User: What surface of the target, a DUF4180 domain-containing protein from Eubacteriales, does this nanobody cover?

Target: MKHKILESKDKTKVVRIEDESIVISDEQSFLDLFMTIAYETGENKFIISKDNLTEEFFHLSNKIAGNILQKLINYKMKLAIIGDFSNHESNALNAFIYECNQGNDIFFVESEIEALNRLSNS

Starting nanobody: QWQLVESGGGLVQAGGSLRLSCTASGFTVSSYVMGWYRQTAGNEREWVAFISRGGNTRYADSVKGRFTISRDNAKNTVYLQMNSLKPEDTAVYYCAAFIFELFELSWGQGTPVTVSS

This is the structural model for those sequences.
């Protein structure tokens, strides 16, 4: 699996996943990926692209995003998702993203620099 | 029973101001992300503003600098101060609370705002 280790100015290490073949479609595919890479790297802070998530992730009624967030919390992992989250989301998803971005576990951001900054401060 | 009740809507001339109120019962507004939305006929509801549990605010680009969301915890009420109103602001305005455990917005009944030219 293609990835690189990023380091912030405060020495926080973050794993940037750069593998277009990765598809996260549910809680199980999430666990398979992140438990494996956490074990291999010894890190617990991750960055992925919005493109690695299926559209089902963004349909909150199917509970995929909520279940993944609960697993992040349970396993003490942090995640930033890079993508365009401006005005194209449903109203419920927009509110969910806003609340997540006010928290410390999952971040929806538009750049790798912002992702690294949020994860360094989490 | 959770309820959100909007008030303060009405008819106003362009350039004018209105303050909308949203009073909650059954829950505490400071425990939730609260928002204002608006809807014109035949369209989806459009996000206008959020206030976080900690009091941070965010606005849609179309209303930045003209609208202010605020909260009075003693009155369990969220406000939308709307200044420099334009005909394009004509809509039904809805207050909403984001219920994180359900991944859903809970809506008020709406209050109509008409801005005449």
């Amino acid at each position: 699996m293609k990835h690189k280790i990023l380091e912030s100015k405060d020495k926080t290490k973050v794993v940037r996943i750069e593998d277009e073949s990765i598809v996260i479609s549910d809680e199980q595919s999430f666990l398979d990926l992140f438990m494996t890479i956490a074990y291999e790297t010894g890190e617990n802070k991750f960055i992925i692209s919005k493109d690695n998530l299926t559209e089902e992730f963004f349909h909150l009624s199917n509970k995929i995003a909520g279940n993944i967030l609960q697993k992040l919390i349970n396993y003490k992992m942090k995640l930033a998702i890079i993508g365009d989250f401006s005005n194209h989301e449903s109203n419920a998803l927009n509110a969910f993203i806003y609340e997540c971005n006010q928290g410390n576990d999952i971040f929806f951001v538009e750049s790798e620099i912002e992702a690294l900054n949020r994860l360094s401060n989490s | 029973q959770w309820q959100l009740v909007e008030s303060g809507g009405g008819l106003v001339q362009a350039g004018g101001s209105l303050r909308l109120s949203c009073t909650a019962s059954g829950f505490t507004v400071s425990s939730y992300v609260m928002g204002w939305y608006r809807q014109t006929a035949g369209n989806e509801r459009e996000w206008v503003a959020f206030i976080s549990r900690g009091g941070n605010t965010r606005y849609a680009d179309s209303v930045k600098g003209r609208f202010t969301i605020s909260r009075d915890n003693a009155k369990n009420t969220v406000y939308l101060q709307m200044n420099s109103l334009k005909p394009e602001d004509t809509a039904v305005y809805y207050c909403a609370a984001f219920i994180f455990e359900l991944f859903e917005l809970s809506w008020g009944q709406g209050t109509p705002v008409t801005v005449s030219s």

Advisor: It covers a mostly helical patch, running from target N91 to Q102 and taking in L60, K63, G66 and L69. Numbering is sequential along each chain and follows no antibody scheme. All structures and binding outcomes here are computed predictions, with nothing measured experimentally.

User: What does F98Y in the binder's CDR3 do?

Advisor: F98Y is predicted to bind far worse. The phenylalanine lies against target A95, F96 and E99, whereas the tyrosine design has no reliable pose. The added hydroxyl may lack room or a hydrogen-bond partner there.

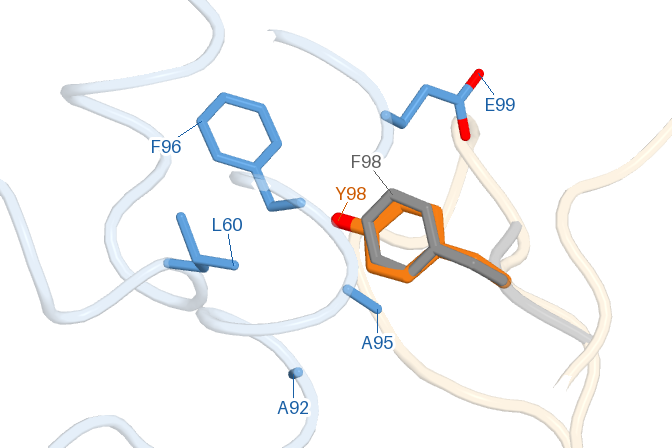
Binder F98Y overlaid on the earlier pose, with the old side chain gray, the new one orange, and target residues including A95, F96 and E99 blue. The close-ups each come from a single predicted structure, whose polar contacts are dashed; the text follows the consensus of the predictions, so the two can differ.

User: And I99F, next door?

Advisor: The I99F design is predicted to bind worse than the start. Neither side chain keeps a steady contact with the target, so the contacts do not explain the loss.

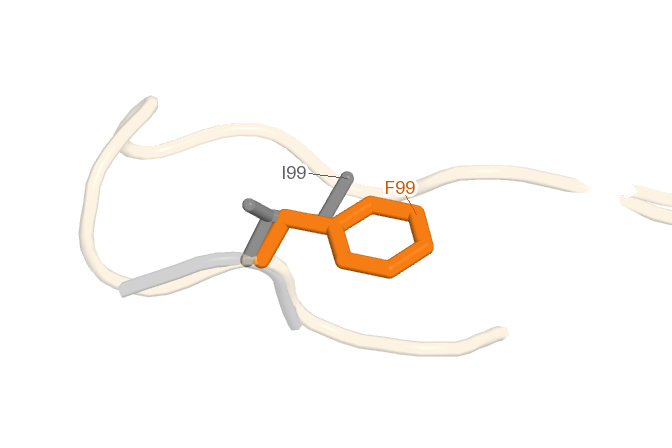
Binder I99F, with no target residue near enough to draw.

User: How does R58Y in CDR2 fare?

Advisor: Predicted binding is far worse with R58Y. The arginine rests against target Y98, and with tyrosine the nanobody cannot be placed confidently. A rigid ring may fit that spot poorly.

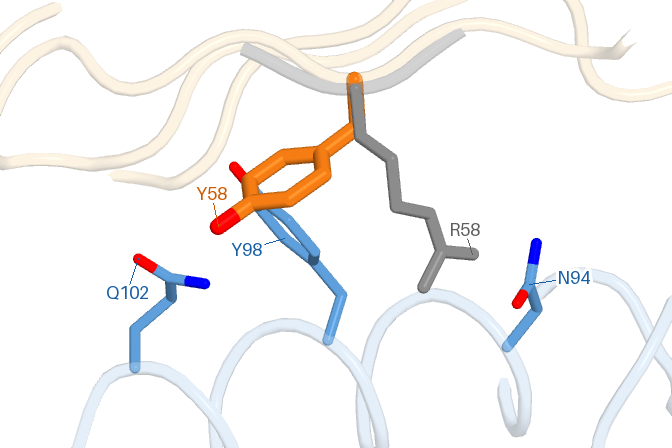
Binder R58Y overlaid on the earlier pose, beside target N94, Y98 and Q102.

User: What about methionine at binder position 98?

Advisor: F98M is also expected to bind far worse. No dependable complex emerges once the ring against target A95, F96 and E99 is gone. Methionine is hydrophobic but flexible, and probably cannot reproduce that flat packing surface.

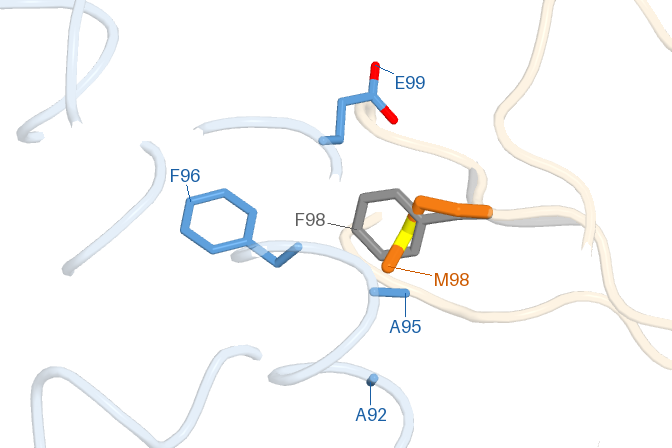
Binder F98M overlaid on the earlier pose, with target A92, A95, F96 and E99.

User: And leucine there?

Advisor: With F98L, the design is predicted to bind far worse. Its pose is uncertain, so no new contacts can be described. Leucine is shorter and branched, which suggests that the patch around target A95 and F96 needs a particular shape as well as a nonpolar partner.

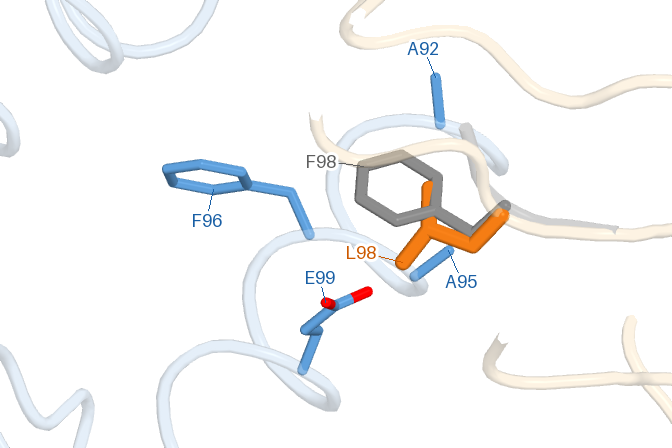
Binder F98L overlaid on the earlier pose, with target A92, A95, F96 and E99.

User: What happens with L105Y, further along CDR3?

Advisor: L105Y makes predicted binding far worse. The leucine sits against target N91 and A92, and the tyrosine design finds no convincing pose. The longer ring may crowd the target helix.

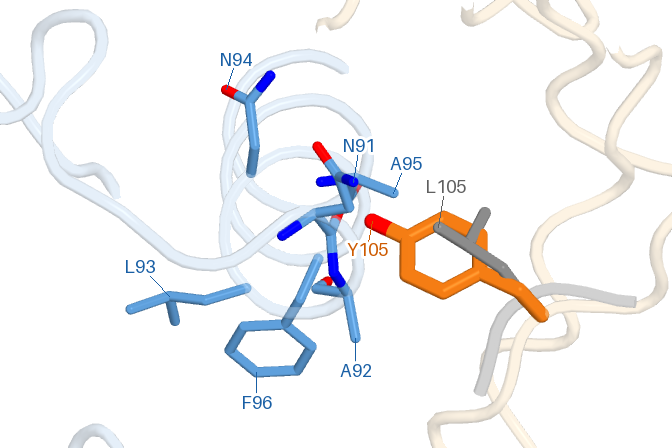
Binder L105Y overlaid on the earlier pose, along target N91 to F96.

User: What does T57Y in CDR2 change?

Advisor: T57Y leaves predicted binding about the same, so the start remains the best design so far. Threonine and tyrosine both only graze target Y98, and the extra bulk gains no real contact.

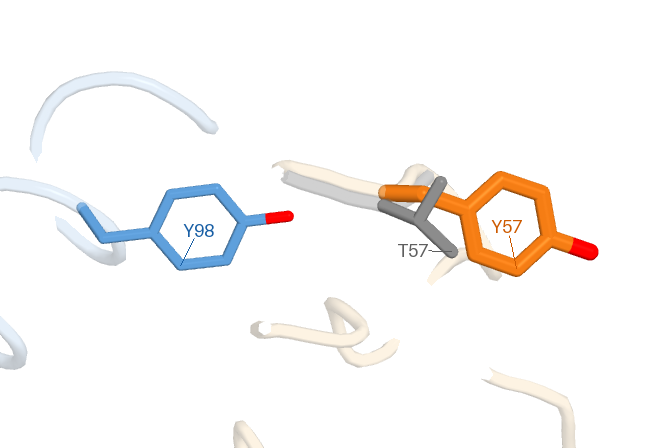
Binder T57Y near target Y98.

User: How about S52L in the same loop?

Advisor: S52L is predicted to bind far worse. The serine nestles against target Y98 and Q102 and has a backbone hydrogen bond with Y98. The leucine design has no trustworthy pose, plausibly because this close approach leaves space only for a small side chain.

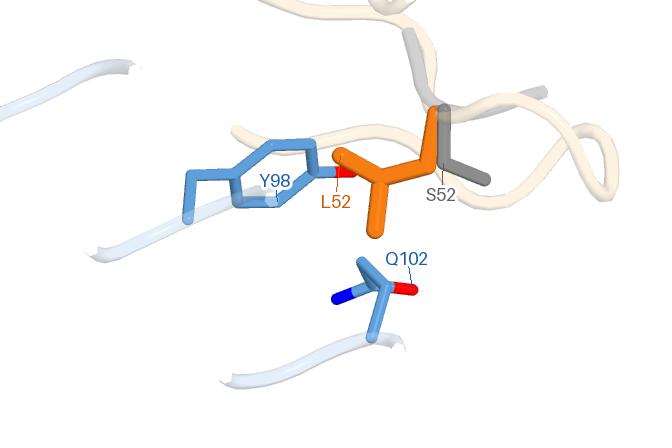
Binder S52L overlaid on the earlier pose, with target Y98 and Q102.

User: And R53K beside it?

Advisor: R53K is predicted to bind better, making this the best design so far, and the lysine is carried forward. Both arginine and lysine form a salt bridge with target E99. Lysine's compact charged tip may suit the geometry, but the contact itself does not explain the gain.

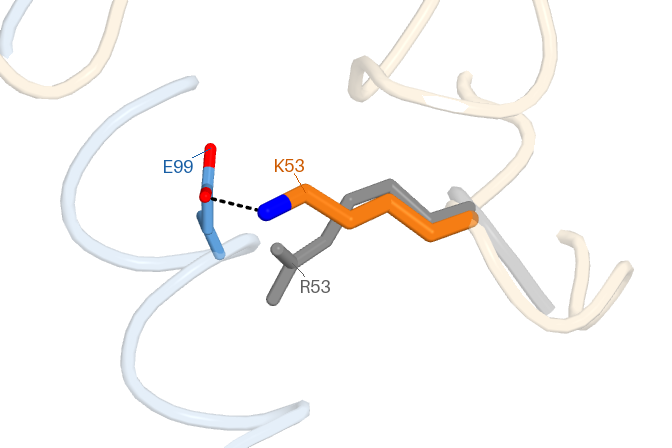
Binder R53K with target E99.

User: On that design, what does F50M in CDR2 do?

Advisor: Modelled binding becomes far worse with F50M. The phenylalanine spans target N94, A95 and Y98, while the methionine design cannot be positioned reliably. A broad ring probably covers these neighbouring helical turns in a way a thin chain cannot.

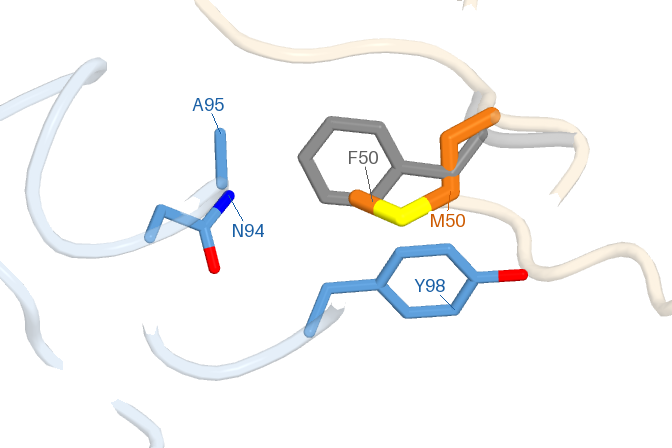
Binder F50M overlaid on the earlier pose, with target N94, A95 and Y98.

User: What if binder K53 becomes asparagine?

Advisor: K53N is expected to bind far worse. The lysine pairs with target E99, and its replacement yields no credible pose. Asparagine is neutral and shorter than lysine or arginine, so charge, reach or both seem to matter here.

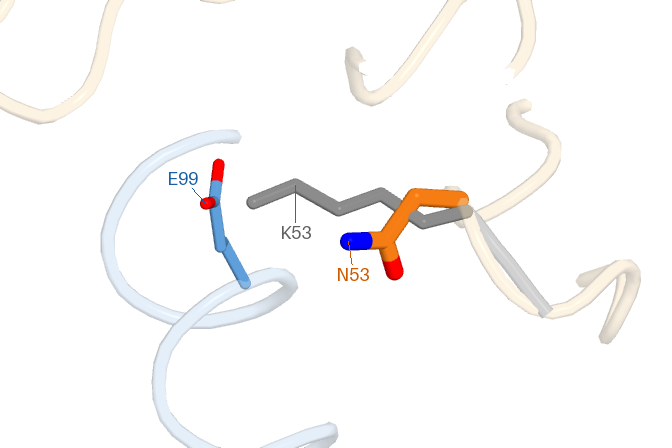
Binder K53N overlaid on the earlier pose, with target E99.

User: How does T57S compare?

Advisor: T57S is predicted to bind worse than the best design so far. Serine brushes target Y98 just as lightly as threonine does, so the contacts offer no reason for the drop, nor for why tyrosine is tolerated in the starting design.

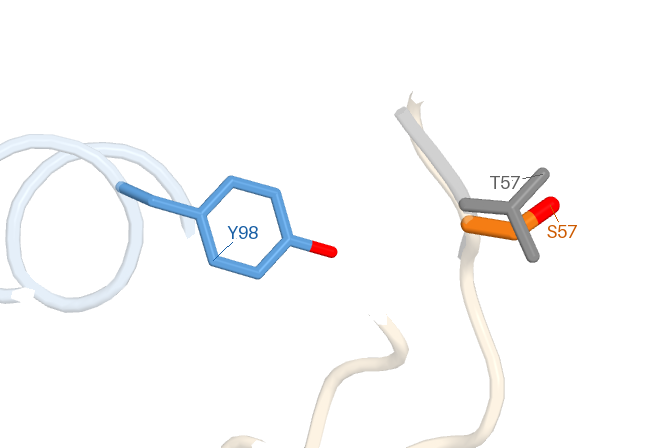
Binder T57S near target Y98.

User: What about N56I, also in CDR2?

Advisor: For N56I, the prediction is far worse binding. The backbone hydrogen bond with target Y98 survives, but the asparagine's hydrogen bond to target Q102 disappears, as isoleucine has no polar side-chain group. Elsewhere, binder F100 loses its contact with target C100. Both losses may contribute.

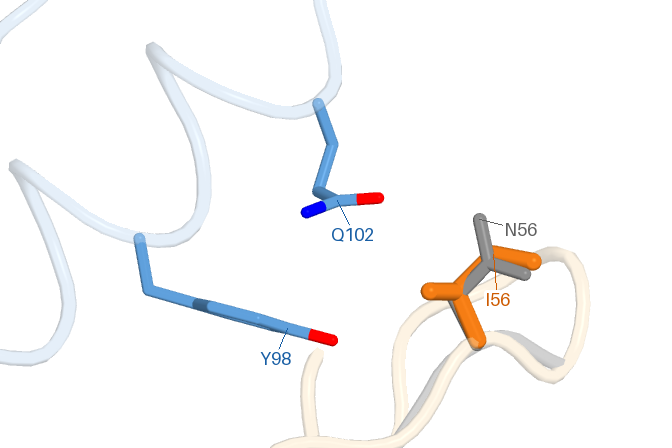
Binder N56I with target Y98 and Q102.

User: And isoleucine at binder position 58?

Advisor: R58I is predicted to bind about as well as the best design so far, which keeps its arginine. Both side chains lean on target Y98, suggesting that this contact depends on packing more than charge. The trouble with tyrosine here may therefore be its shape.

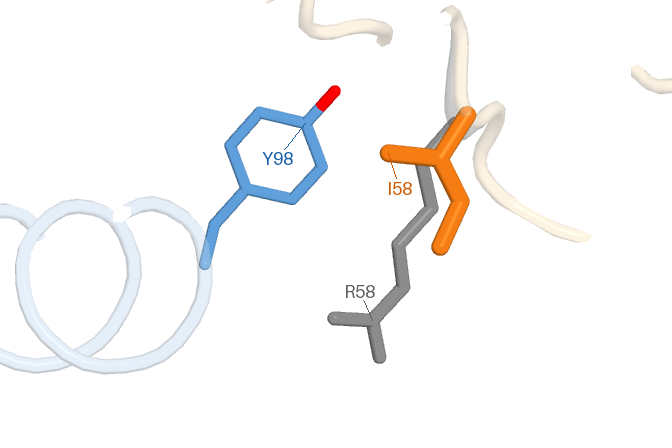
Binder R58I with target Y98.

User: What does F103L in CDR3 do?

Advisor: With F103L the nanobody is predicted to bind better, and this substitution joins R53K in the best design so far. The phenylalanine touches target L60, G66 and F96, while leucine keeps L60 and F96 and gives up G66. The smaller side chain may settle more comfortably against those hydrophobic residues, although the contacts alone do not establish why it helps.

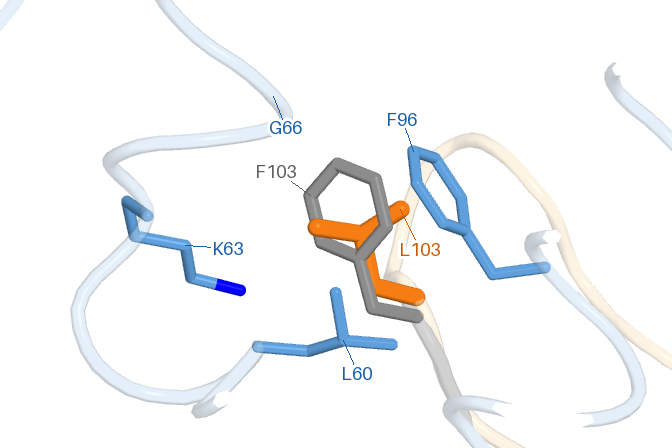
Binder F103L with target L60, K63, G66 and F96.

User: From there, how does F98R fare?

Advisor: F98R gives far worse predicted binding. The phenylalanine now contacts target A92, A95, F96 and E99, and the arginine design has no well-defined pose. Although target E99 offers an opposite charge, burying arginine against the otherwise nonpolar patch is probably costly.

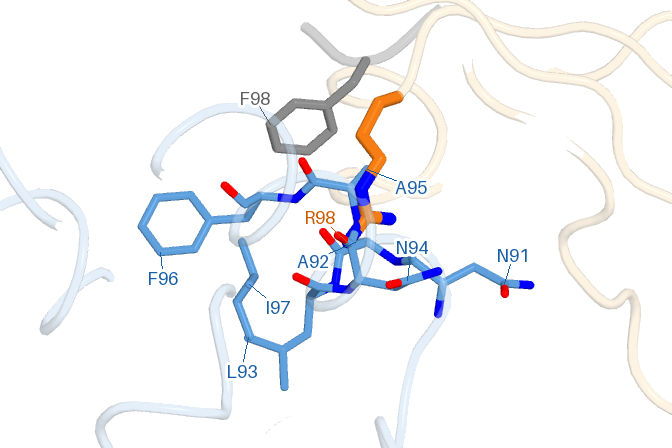
Binder F98R overlaid on the earlier pose, along target N91 to I97.

User: And F98Y, with binder K53 and L103 in place?

Advisor: F98Y is again predicted to bind far worse. The phenylalanine's packing against target A92, A95, F96 and E99 gives way to an uncertain pose. The retained substitutions apparently do nothing to accommodate the hydroxyl.

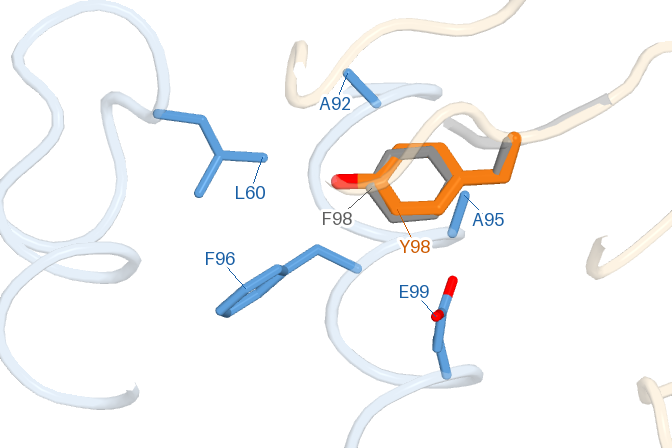
Binder F98Y with target L60, A92, A95, F96 and E99.

User: What happens with F50L?

Advisor: The F50L design is expected to bind worse. Leucine still meets target Y98 but loses the ring's contacts with target N94 and A95. Taken with the methionine result, this suggests that the ring's breadth matters.

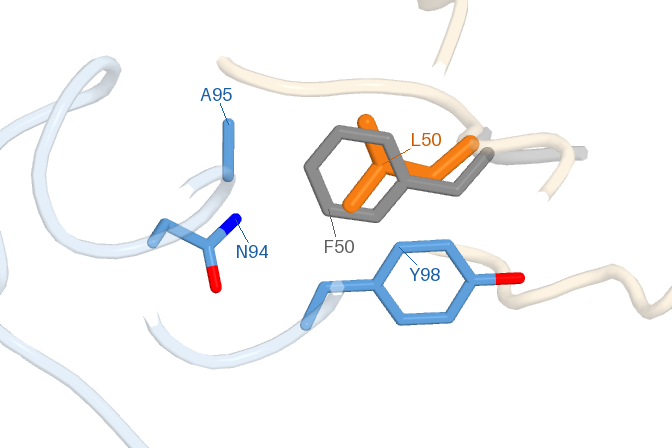
Binder F50L with target N94, A95 and Y98.

User: Which design is best overall?

Advisor: The one carrying R53K and F103L. It is predicted to bind far better than the start, and its interface is modelled with confidence.

Its sequence: QWQLVESGGGLVQAGGSLRLSCTASGFTVSSYVMGWYRQTAGNEREWVAFISKGGNTRYADSVKGRFTISRDNAKNTVYLQMNSLKPEDTAVYYCAAFIFELLELSWGQGTPVTVSS

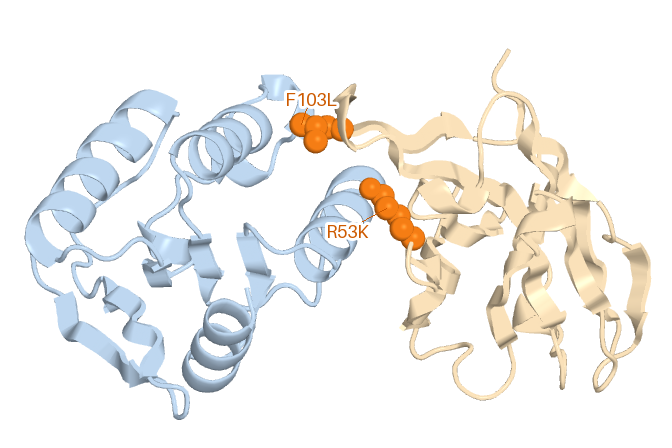
The whole final complex, with the target pale blue, the binder pale orange, and binder K53 and L103 as orange spheres.

User: What does this target want from a binder?

Advisor: The predictions favor closely fitted hydrophobic side chains on its helical face. Binder position 98 prefers phenylalanine, against target A92, A95, F96 and E99, over tyrosine, methionine, leucine or arginine. Binder position 50 also prefers phenylalanine, across target N94, A95 and Y98. Leucine is favored over the aromatic alternative tried at binder 103, against target L60 and F96, and at binder 105, against target N91 and A92.

In CDR2, they favor a small serine at 52, a positive charge at 53 for target E99, with lysine ahead of arginine, and asparagine at 56 to hydrogen-bond with target Q102. Binder position 58 accepts arginine or isoleucine against target Y98. Binder V33, Y37, R45, F100 and L102 also contact the target in the final model, but their preferences are untested.

On these predictions, avoid replacing the binder's rings at 50 and 98, adding bulk at 52, putting tyrosine at 58 or 105, or removing the charge at 53 or the polar group at 56. Even positions with little target contact need care, since I99F and T57S both worsen predicted binding.